# Questions put to a two-helix binder of RatA

Which residue best marks this site? A good choice is a tyrosine on a long helix of the target, because both helices of the binder lean on it. The target is the ribosome association toxin RatA from Hyphomicrobiales, and the binder is a 63-residue minibinder. Around that tyrosine lie a greasy, aromatic groove and a rim of charged residues.

Target sequence: MHTYEVTHRVGHSARNMFDLVADIEKYPGYLPLCEDLKIVSTEERNDKRVLIAKMQVGYKLIRESFTTEVVLDPADRLILVEYLDGPFSFLENRWRFMPLTDTSCDIHFFIRYSFRSRMLERMMGGLFAKAVRKYSEAFEERANQIYGPPSMKPRAIGA

Starting binder: MDDEEREELYREAARALLIMMVFLFQEVAVLALADDEDPEERRRRFMEIFDELMEDLEELVEQ

The predicted pose of the binder on its target:
């Protein structure tokens, strides 16, 4: 079983960052390897929204399609993503958006997974650790500069 | 390991890496969007790292 988690502090409100991650139909526009994403169903469950999303991903001649369940919980500022098919015996992803000020938050990203095959487990363990390290290092350098101005300034009220 | 076994192992591992990196990259992409980074440069940087991981995978399968 493999787990990766990290917390990043960002200069945007928890609501704005939750809305950004929750807008999954925009993923093909900015998520590398994601070629398409379709919401195939939406259900309201206990004040949460449950989406079933089909994602198409690709790299050169390799193409894959898979389905996730996405639970949007705006009251707890929580997003849960789960998928159970393919080379993983399970894969679970969680996002939490923890307010600090009206214009900043901590974002907790969590992923837990297990490979279906022992051969994959032995081979992929080193590659995953390398991938996590490379992307974390690249984005920690940028995160140190995140407290620049927000993309949009608040408008004055009552003028 | 024969060629058929090697090719099947490569396909399974490539699928695993592809799917895993899509999930992992969501965090990276969200942070990059928050800081107004050029989308084309962001995609290029990600793909350079992913290309390297795929080369490492190919070497592992050949061993």
């Amino acid at each position: 079983m493999h787990t990766y988690e990290v917390t990043h502090r960002v200069g945007h409100s928890a609501r704005n960052m939750f809305d950004l991650v929750a807008d999954i139909e925009k993923y093909p526009g900015y998520l590398p390897l994601c070629e398409d994403l379709k919401i195939v169903s939406t259900e309201e469950r206990n004040d949460k929204r449950v989406l079933i999303a089909k994602m198409q991903v690709g790299y050169k001649l390799i193409r894959e399609s898979f389905t996730t369940e996405v639970v949007l919980d705006p009251a707890d500022r929580l997003i849960l993503v789960e998928y159970l098919d393919g080379p993983f015996s399970f894969l679970e992803n969680r996002w939490r958006f923890m307010p600090l000020t009206d214009t900043s938050c901590d974002i907790h990203f969590f992923i837990r997974y297990s490979f279906r095959s022992r051969m994959l487990e032995r081979m992929m363990g080193g590659l995953f650790a390398k991938a996590v390290r490379k992307y974390s290092e690249a984005f920690e350098e940028r995160a140190n500069q995140i407290y620049g101005p927000p993309s949009m300034k608040p408008r004055a009220i009552g003028a | 390991m024969d060629d058929e076994e090697r090719e099947e192992l490569y396909r399974e591992a490539a699928r695993a890496l592809l799917i895993m990196m899509v999930f992992l990259f969501q965090e990276v992409a969200v942070l990059a969007l928050a800081d107004d980074e050029d989308p084309e440069e962001r995609r290029r940087r990600f793909m350079e790292i992913f290309d390297e991981l795929m080369e490492d995978l190919e070497e592992l399968v050949e061993q």

The tyrosine is Y135 of the target. In the starting design, M21, F25 and V28 reach it from the binder's first helix, F46 and I49 from the second.

How is each candidate judged? Structures and binding outcomes alike are computed by a model, not measured, so real binding remains unknown. Each candidate is compared with the running best, which at first is the starting design.

## 1. M to L at position 20, E to L at position 27

Both positions are on the binder's first helix. M20 touches the target's Y113 and F128, while E27 hydrogen-bonds to H8 and also touches F109. Good or bad for binding: M to L at position 20 together with E to L at position 27?

Good, by prediction, and both mutations are carried forward. L20 now meets F88, Y113, F115 and F128, and L27 swaps H8 for W95 while keeping F109. A likely reason is that nonpolar side chains suit these aromatic neighbours, though the two effects can't be separated.

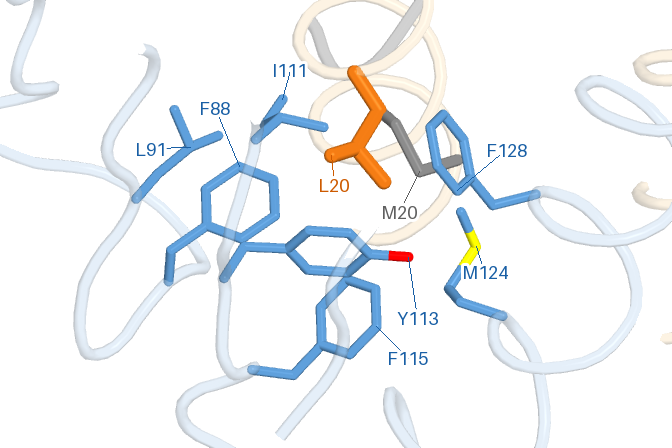
M to L at position 20, near target residues F88, Y113, F115 and F128; old side chain gray, new one orange, target blue. Throughout, dashed lines are the polar contacts of just the one model drawn; only those that persist from model to model count as bonds in the text.

## 2. A to G at position 13, D to M at position 56

A13, on the first helix, only grazes the target's L120, M123 and M124. D56, on the second, touches L127 and forms a salt bridge with K130. Could A to G at position 13 with D to M at position 56 weaken the interaction with the target?

Unlikely; binding is predicted to stay similar, and the running best is unchanged. G13 grazes the same residues. M56 rests on L127 and K130 but can't form the salt bridge. Perhaps its added nonpolar contact makes up for the lost charge pairing.

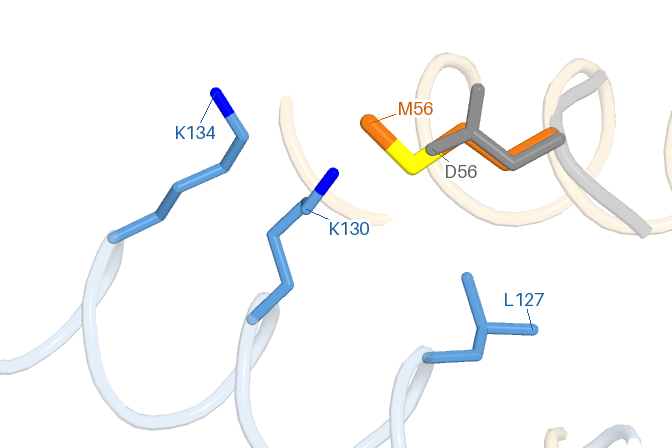
D to M at position 56, near target residues L127, K130 and K134.

## 3. P to I at position 39

P39 sits at the start of the binder's second helix and has no lasting contact with the target. How does the P to I variant at position 39 stack up against the running best on binding?

Ahead of it, the model predicts, so I39 is kept. The new side chain rests against the target's Y30. As this mutation is tried alone, the gain belongs to it, probably because a nonpolar side chain gives the tyrosine ring a partner it lacked.

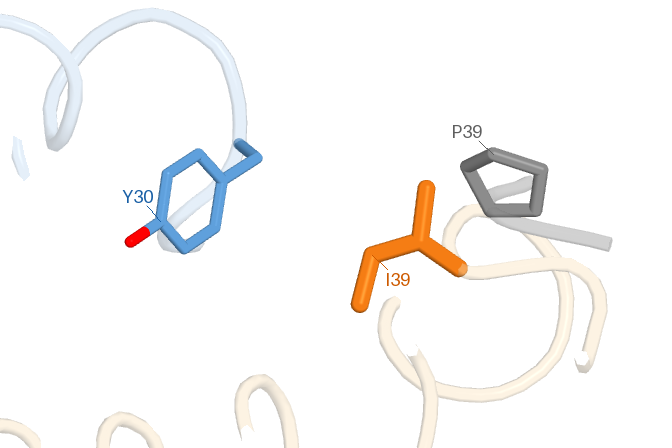
P to I at position 39, near target residue Y30.

## 4. R to K at position 15, L to V at position 53

R15, on the first helix, pairs with the target's E64 in a salt bridge, touches P87 and hydrogen-bonds to the backbone of S65. L53, on the second, lies on K130 and A131. Tell me if R to K at position 15 plus L to V at position 53 compromises binding.

No, predicted binding is intact, though no better, and the running best stays. K15 keeps the salt bridge but loses P87 and S65; V53 trades K130 for L127. Retaining the positive charge opposite E64 may be what matters most here.

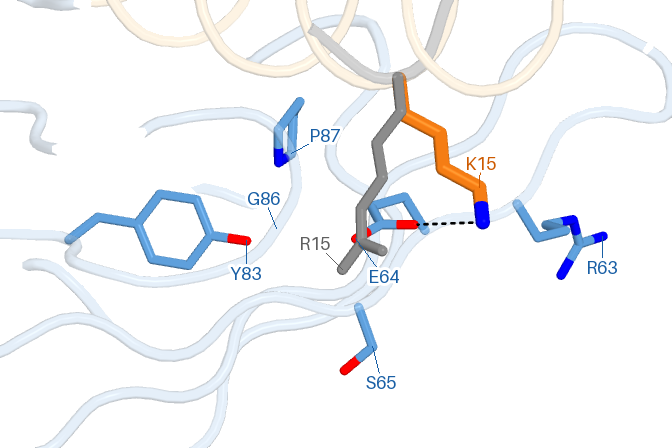
R to K at position 15, near target residues E64, S65 and P87.

## 5. A to T at position 29, D to N at position 35

A29 faces the target's Y30 from the first helix. D35, at the end of that helix, has no steady partner. Good or bad for binding: A to T at position 29 with D to N at position 35?

Good, according to the prediction, and both mutations join the running best. Yet T29 still touches only Y30, and N35 makes just faint contact with F139 and R155. These contacts don't explain the gain, nor do they show which mutation brings it.

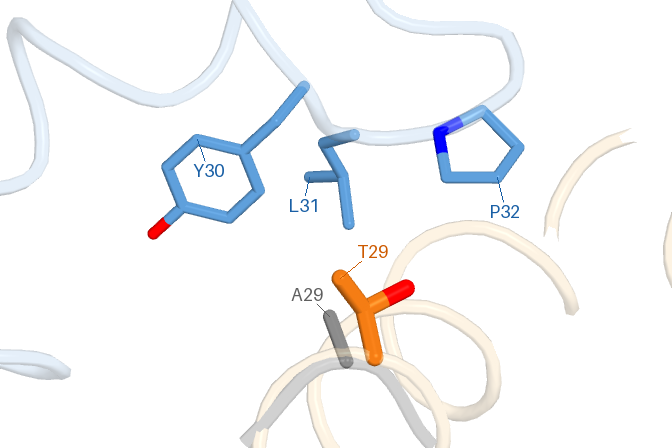
A to T at position 29, near target residues Y30, L31 and P32.

## 6. L to I at position 27, L to D at position 31

Both leucines are on the first helix. L27 lies against the target's W95 and F109, L31 against H8 and F139. Could L to I at position 27 with L to D at position 31 weaken the interaction with the target?

Yes, it likely weakens it, so neither mutation is kept. I27 holds its contacts and adds H8. D31 gains a hydrogen bond to H8 but loses F139. A charged side chain replacing a nonpolar one beside F139 is a plausible cause, but the pair alone can't prove it.

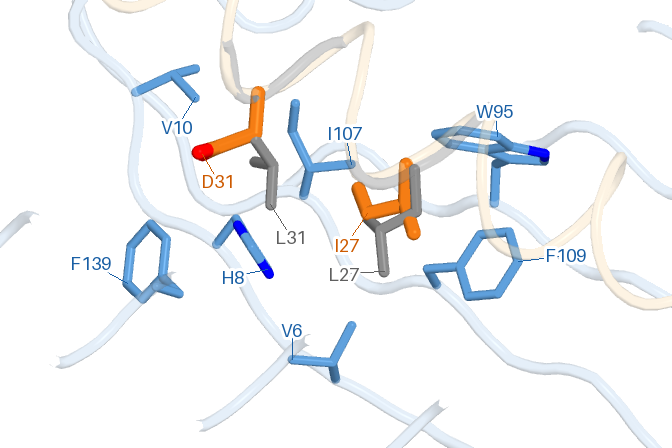
L to I at position 27 and L to D at position 31, near target residues H8, W95, F109 and F139.

## 7. I to F at position 49, L to I at position 60

Both positions are on the second helix. I49 touches the target's K134 and Y135, while L60 makes only slight contact with M123. How does the variant with I to F at position 49 and L to I at position 60 stack up against the running best on binding?

Roughly level, by the model's estimate, so the running best stands. F49 spreads onto K130 and A131 as well, and I60 reaches M123 and L127. Meanwhile the binder's M21 and F25 lose Y135, which may cancel the gains.

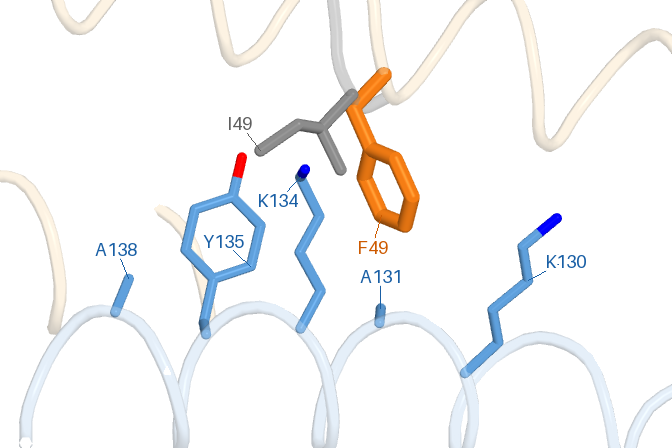
I to F at position 49, near target residues K130, A131, K134 and Y135.

## 8. A to R at position 13, L to I at position 20

A13 still only grazes the target's L120, M123 and M124; L20 nestles among F88, Y113, F115 and F128. Tell me if A to R at position 13 plus L to I at position 20 compromises binding.

Yes, binding is predicted to be compromised, and both mutations are dropped. R13 presses more firmly on its three neighbours, I20 loses F115, and the binder's L9 lets go of M119 and M123. Setting a positive charge against nonpolar residues may be the trouble, but the isoleucine could share the blame.

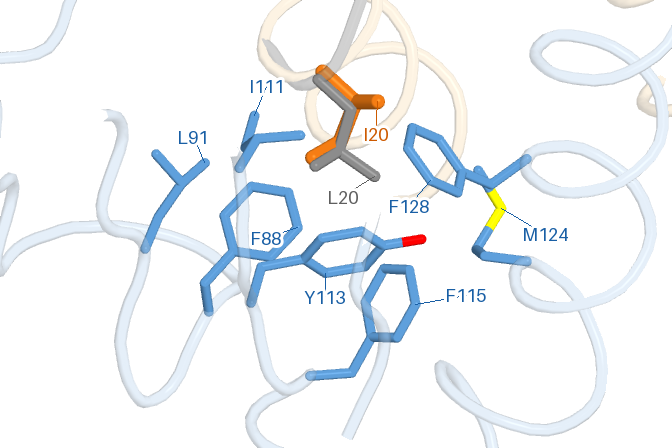
L to I at position 20, near target residues F88, Y113, F115 and F128.

## 9. L to Y at position 24, L to I at position 27

L24, on the first helix, touches the target's F128, A131, V132 and Y135. L27 again faces W95 and F109. Good or bad for binding: L to Y at position 24 with L to I at position 27?

Neither good nor bad, the model expects, and the running best is unchanged. Y24 gives up A131 and gains Y4; I27 keeps both aromatic partners. Since isoleucine at position 27 does no evident harm here, suspicion for the earlier loss shifts towards D31.

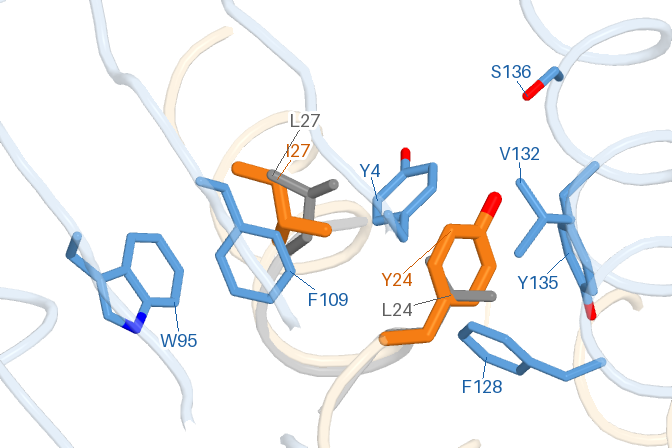
L to Y at position 24 and L to I at position 27, near target residues Y4, W95, F109, F128, V132 and Y135.

## 10. F to V at position 46, I to V at position 49

On the second helix, F46 touches the target's Y135 and hydrogen-bonds to it through its own backbone. I49 touches K134 and Y135. Could F to V at position 46 with I to V at position 49 weaken the interaction with the target?

Unlikely; it is predicted to stay similar, leaving the running best in place. V46 keeps the backbone hydrogen bond and adds P32, while V49 keeps both partners. A backbone bond needs no particular side chain, which may help explain the tolerance.

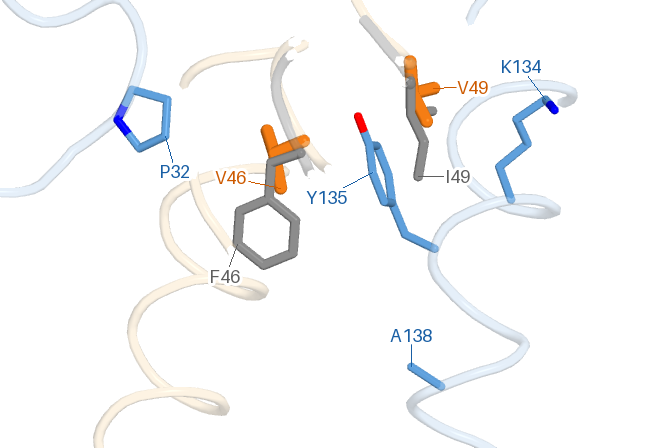
F to V at position 46 and I to V at position 49, near target residues P32, K134 and Y135.

## 11. L to A at position 20, L to H at position 60

L20 has its four aromatic neighbours on the target, F88, Y113, F115 and F128. L60 makes slight contact with M123. How does the variant with L to A at position 20 and L to H at position 60 stack up against the running best on binding?

Behind it, by prediction, so both mutations are set aside. A20 touches only Y113, while H60 settles more firmly on M123. The small alanine probably fills too little of the aromatic groove, although the histidine's effect isn't isolated.

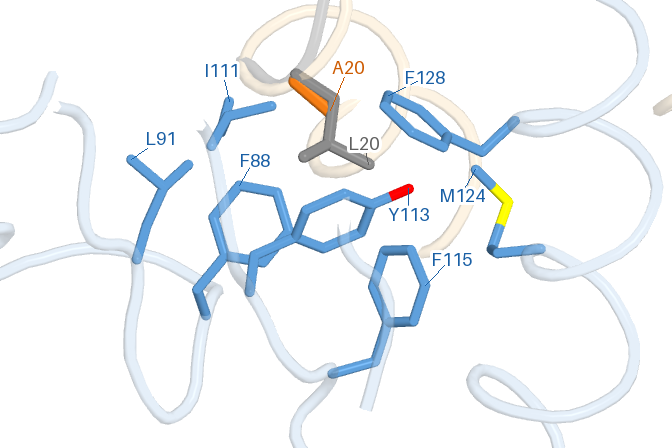
L to A at position 20, near target residues F88, Y113, F115 and F128.

## 12. E to D at position 52, D to Q at position 56

These two acids on the second helix form salt bridges with the target, E52 with K134 and D56 with K130. Tell me if E to D at position 52 plus D to Q at position 56 compromises binding.

No, binding is intact in the prediction, and the running best stays. D52 hardly reaches K134, and Q56 replaces its salt bridge with a hydrogen bond to K130. These charge pairs seem to add little to predicted binding, perhaps because charges at a rim are eased by water anyway.

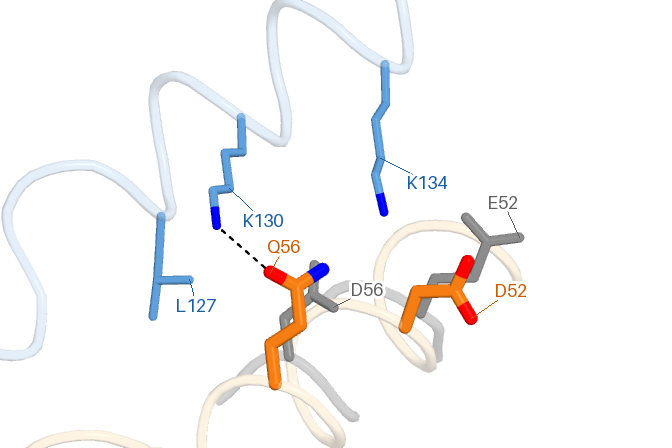
E to D at position 52 and D to Q at position 56, near target residues K130 and K134.

## 13. L to K at position 20, A to V at position 34

L20 sits among the target's F88, Y113, F115 and F128. A34, near the end of the first helix, touches V10 and M17 and forms a backbone hydrogen bond to H12. Good or bad for binding: L to K at position 20 with A to V at position 34?

Bad, and by a large margin in the prediction; neither mutation is kept. K20 holds on to Y113 and F128 only. V34 keeps its contacts and adds H12. The likelier culprit is the lysine, whose charge is poorly suited to a greasy groove, but the two aren't tested apart.

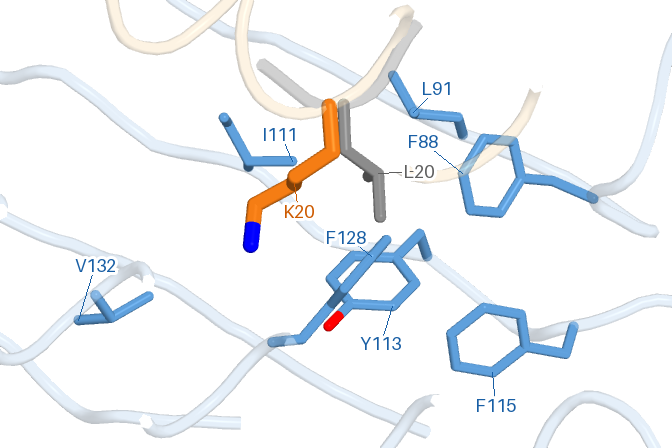
L to K at position 20, near target residues F88, Y113, F115 and F128.

## 14. A to V at position 13, I to V at position 49

A13 grazes the target's L120, M123 and M124, and I49 touches K134 and Y135. Could A to V at position 13 with I to V at position 49 weaken the interaction with the target?

Unlikely; predicted binding stays similar, and so does the running best. V13 makes fuller contact with the same three residues, and V49 keeps its two. The added nonpolar contact at position 13 brings no visible gain, and the contacts don't say why.

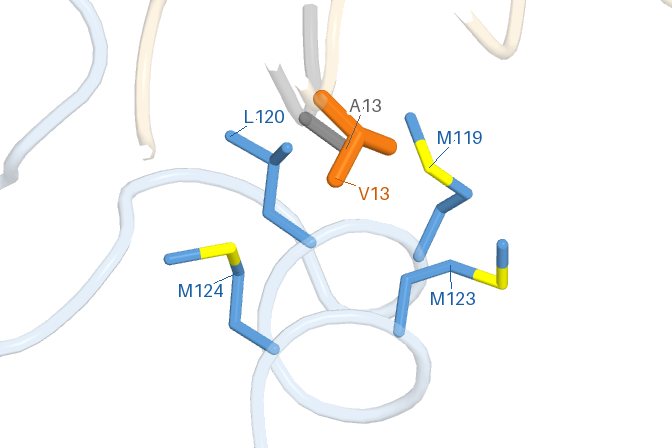
A to V at position 13, near target residues L120, M123 and M124.

## 15. R to T at position 42

R42, on the second helix, lies against the target's R142. How does the R to T variant at position 42 stack up against the running best on binding?

Roughly level, the model predicts, so R42 remains. T42 has no steady contact with the target. Two arginines carry like charges, so losing that contact probably costs little.

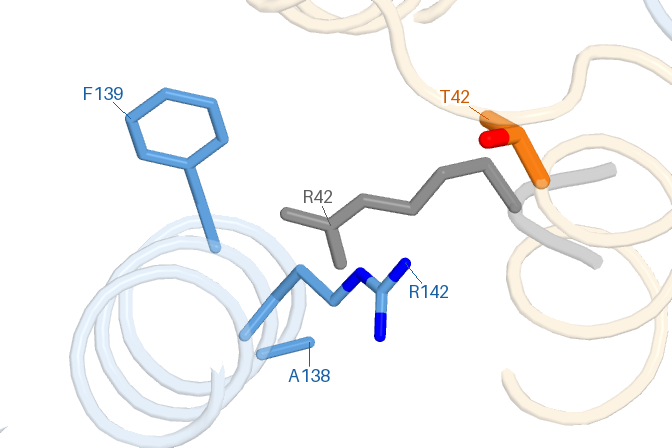
R to T at position 42, near target residues F139 and R142.

## 16. I to V at position 49

I49 touches the target's K134 and Y135, and this time its mutation comes alone. Tell me if I to V at position 49 compromises binding.

No, binding is intact by prediction, with no gain to change the running best. V49 touches the same two residues. The slightly smaller nonpolar side chain seems to serve equally well.

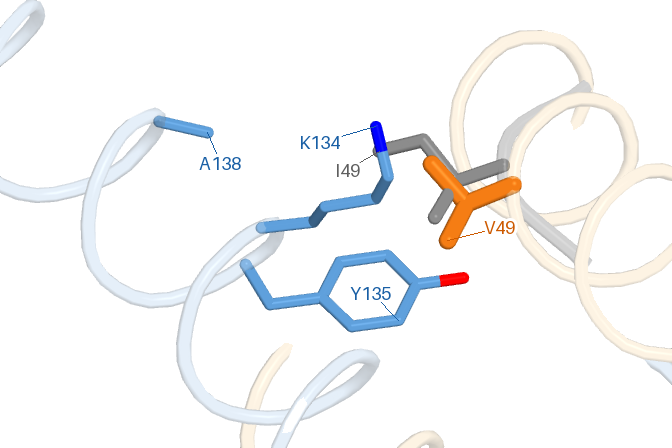
I to V at position 49, near target residues K134 and Y135.

## 17. A to H at position 16, F to Y at position 46

A16, on the first helix, touches the target's P87. F46 touches Y135 and holds it with a backbone hydrogen bond. Good or bad for binding: A to H at position 16 with F to Y at position 46?

Good, the model predicts, and both mutations are carried forward. H16 hydrogen-bonds to the backbone of P87 and also touches F88, F115, L120 and M124. Y46 keeps the contacts F46 had. The larger, partly polar histidine ring is therefore the likelier source of the gain, though not a proven one.

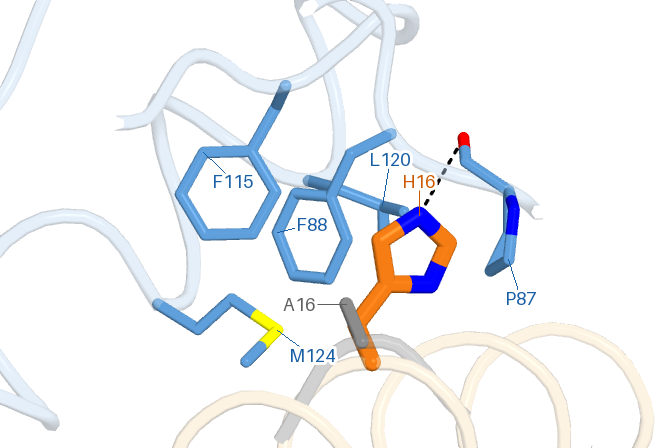
A to H at position 16, near target residues P87, F88, F115, L120 and M124.

## Which design comes out on top?

It is the last candidate, predicted to bind far better than the starting design. It carries H16, L20, L27, T29, N35, I39 and Y46.

Final binder: MDDEEREELYREAARHLLILMVFLFQLVTVLALANDEDIEERRRRYMEIFDELMEDLEELVEQ

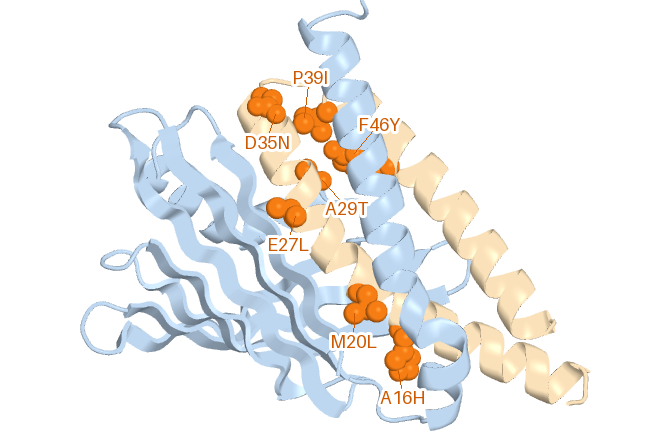
The whole final complex, target pale blue and binder pale orange, with side chains that differ from the start as orange spheres.

## What does this target want from a binder?

Above all, the predictions favor a nonpolar first helix in the aromatic groove. Position 20 should carry leucine: alanine, isoleucine and lysine all fall behind there, lysine furthest, though each came with a second mutation. Position 27 suits leucine or isoleucine beside W95 and F109. Position 31 should probably stay nonpolar next to F139, and aspartate is best avoided. The binder's F23, which sits among F66, L91, N93 and I111, looks central too, but is never varied.

Where can polarity help? At position 16, where histidine can both hydrogen-bond to the backbone at P87 and touch the nonpolar residues around it. At position 15, a positive charge opposite E64 is sensible, as arginine or lysine. Arginine at position 13 is suspect, while glycine and valine appear harmless.

And the second helix? Isoleucine at position 39, against Y30, has the clearest support, since it was tested alone. Position 49 accepts isoleucine, valine or phenylalanine near Y135, and position 46 tolerates changes that keep its backbone hydrogen bond. The salt bridges from positions 52 and 56 to K134 and K130 seem optional, as does arginine at position 42. The predictions favor filling the greasy groove well before adding charges at the rim.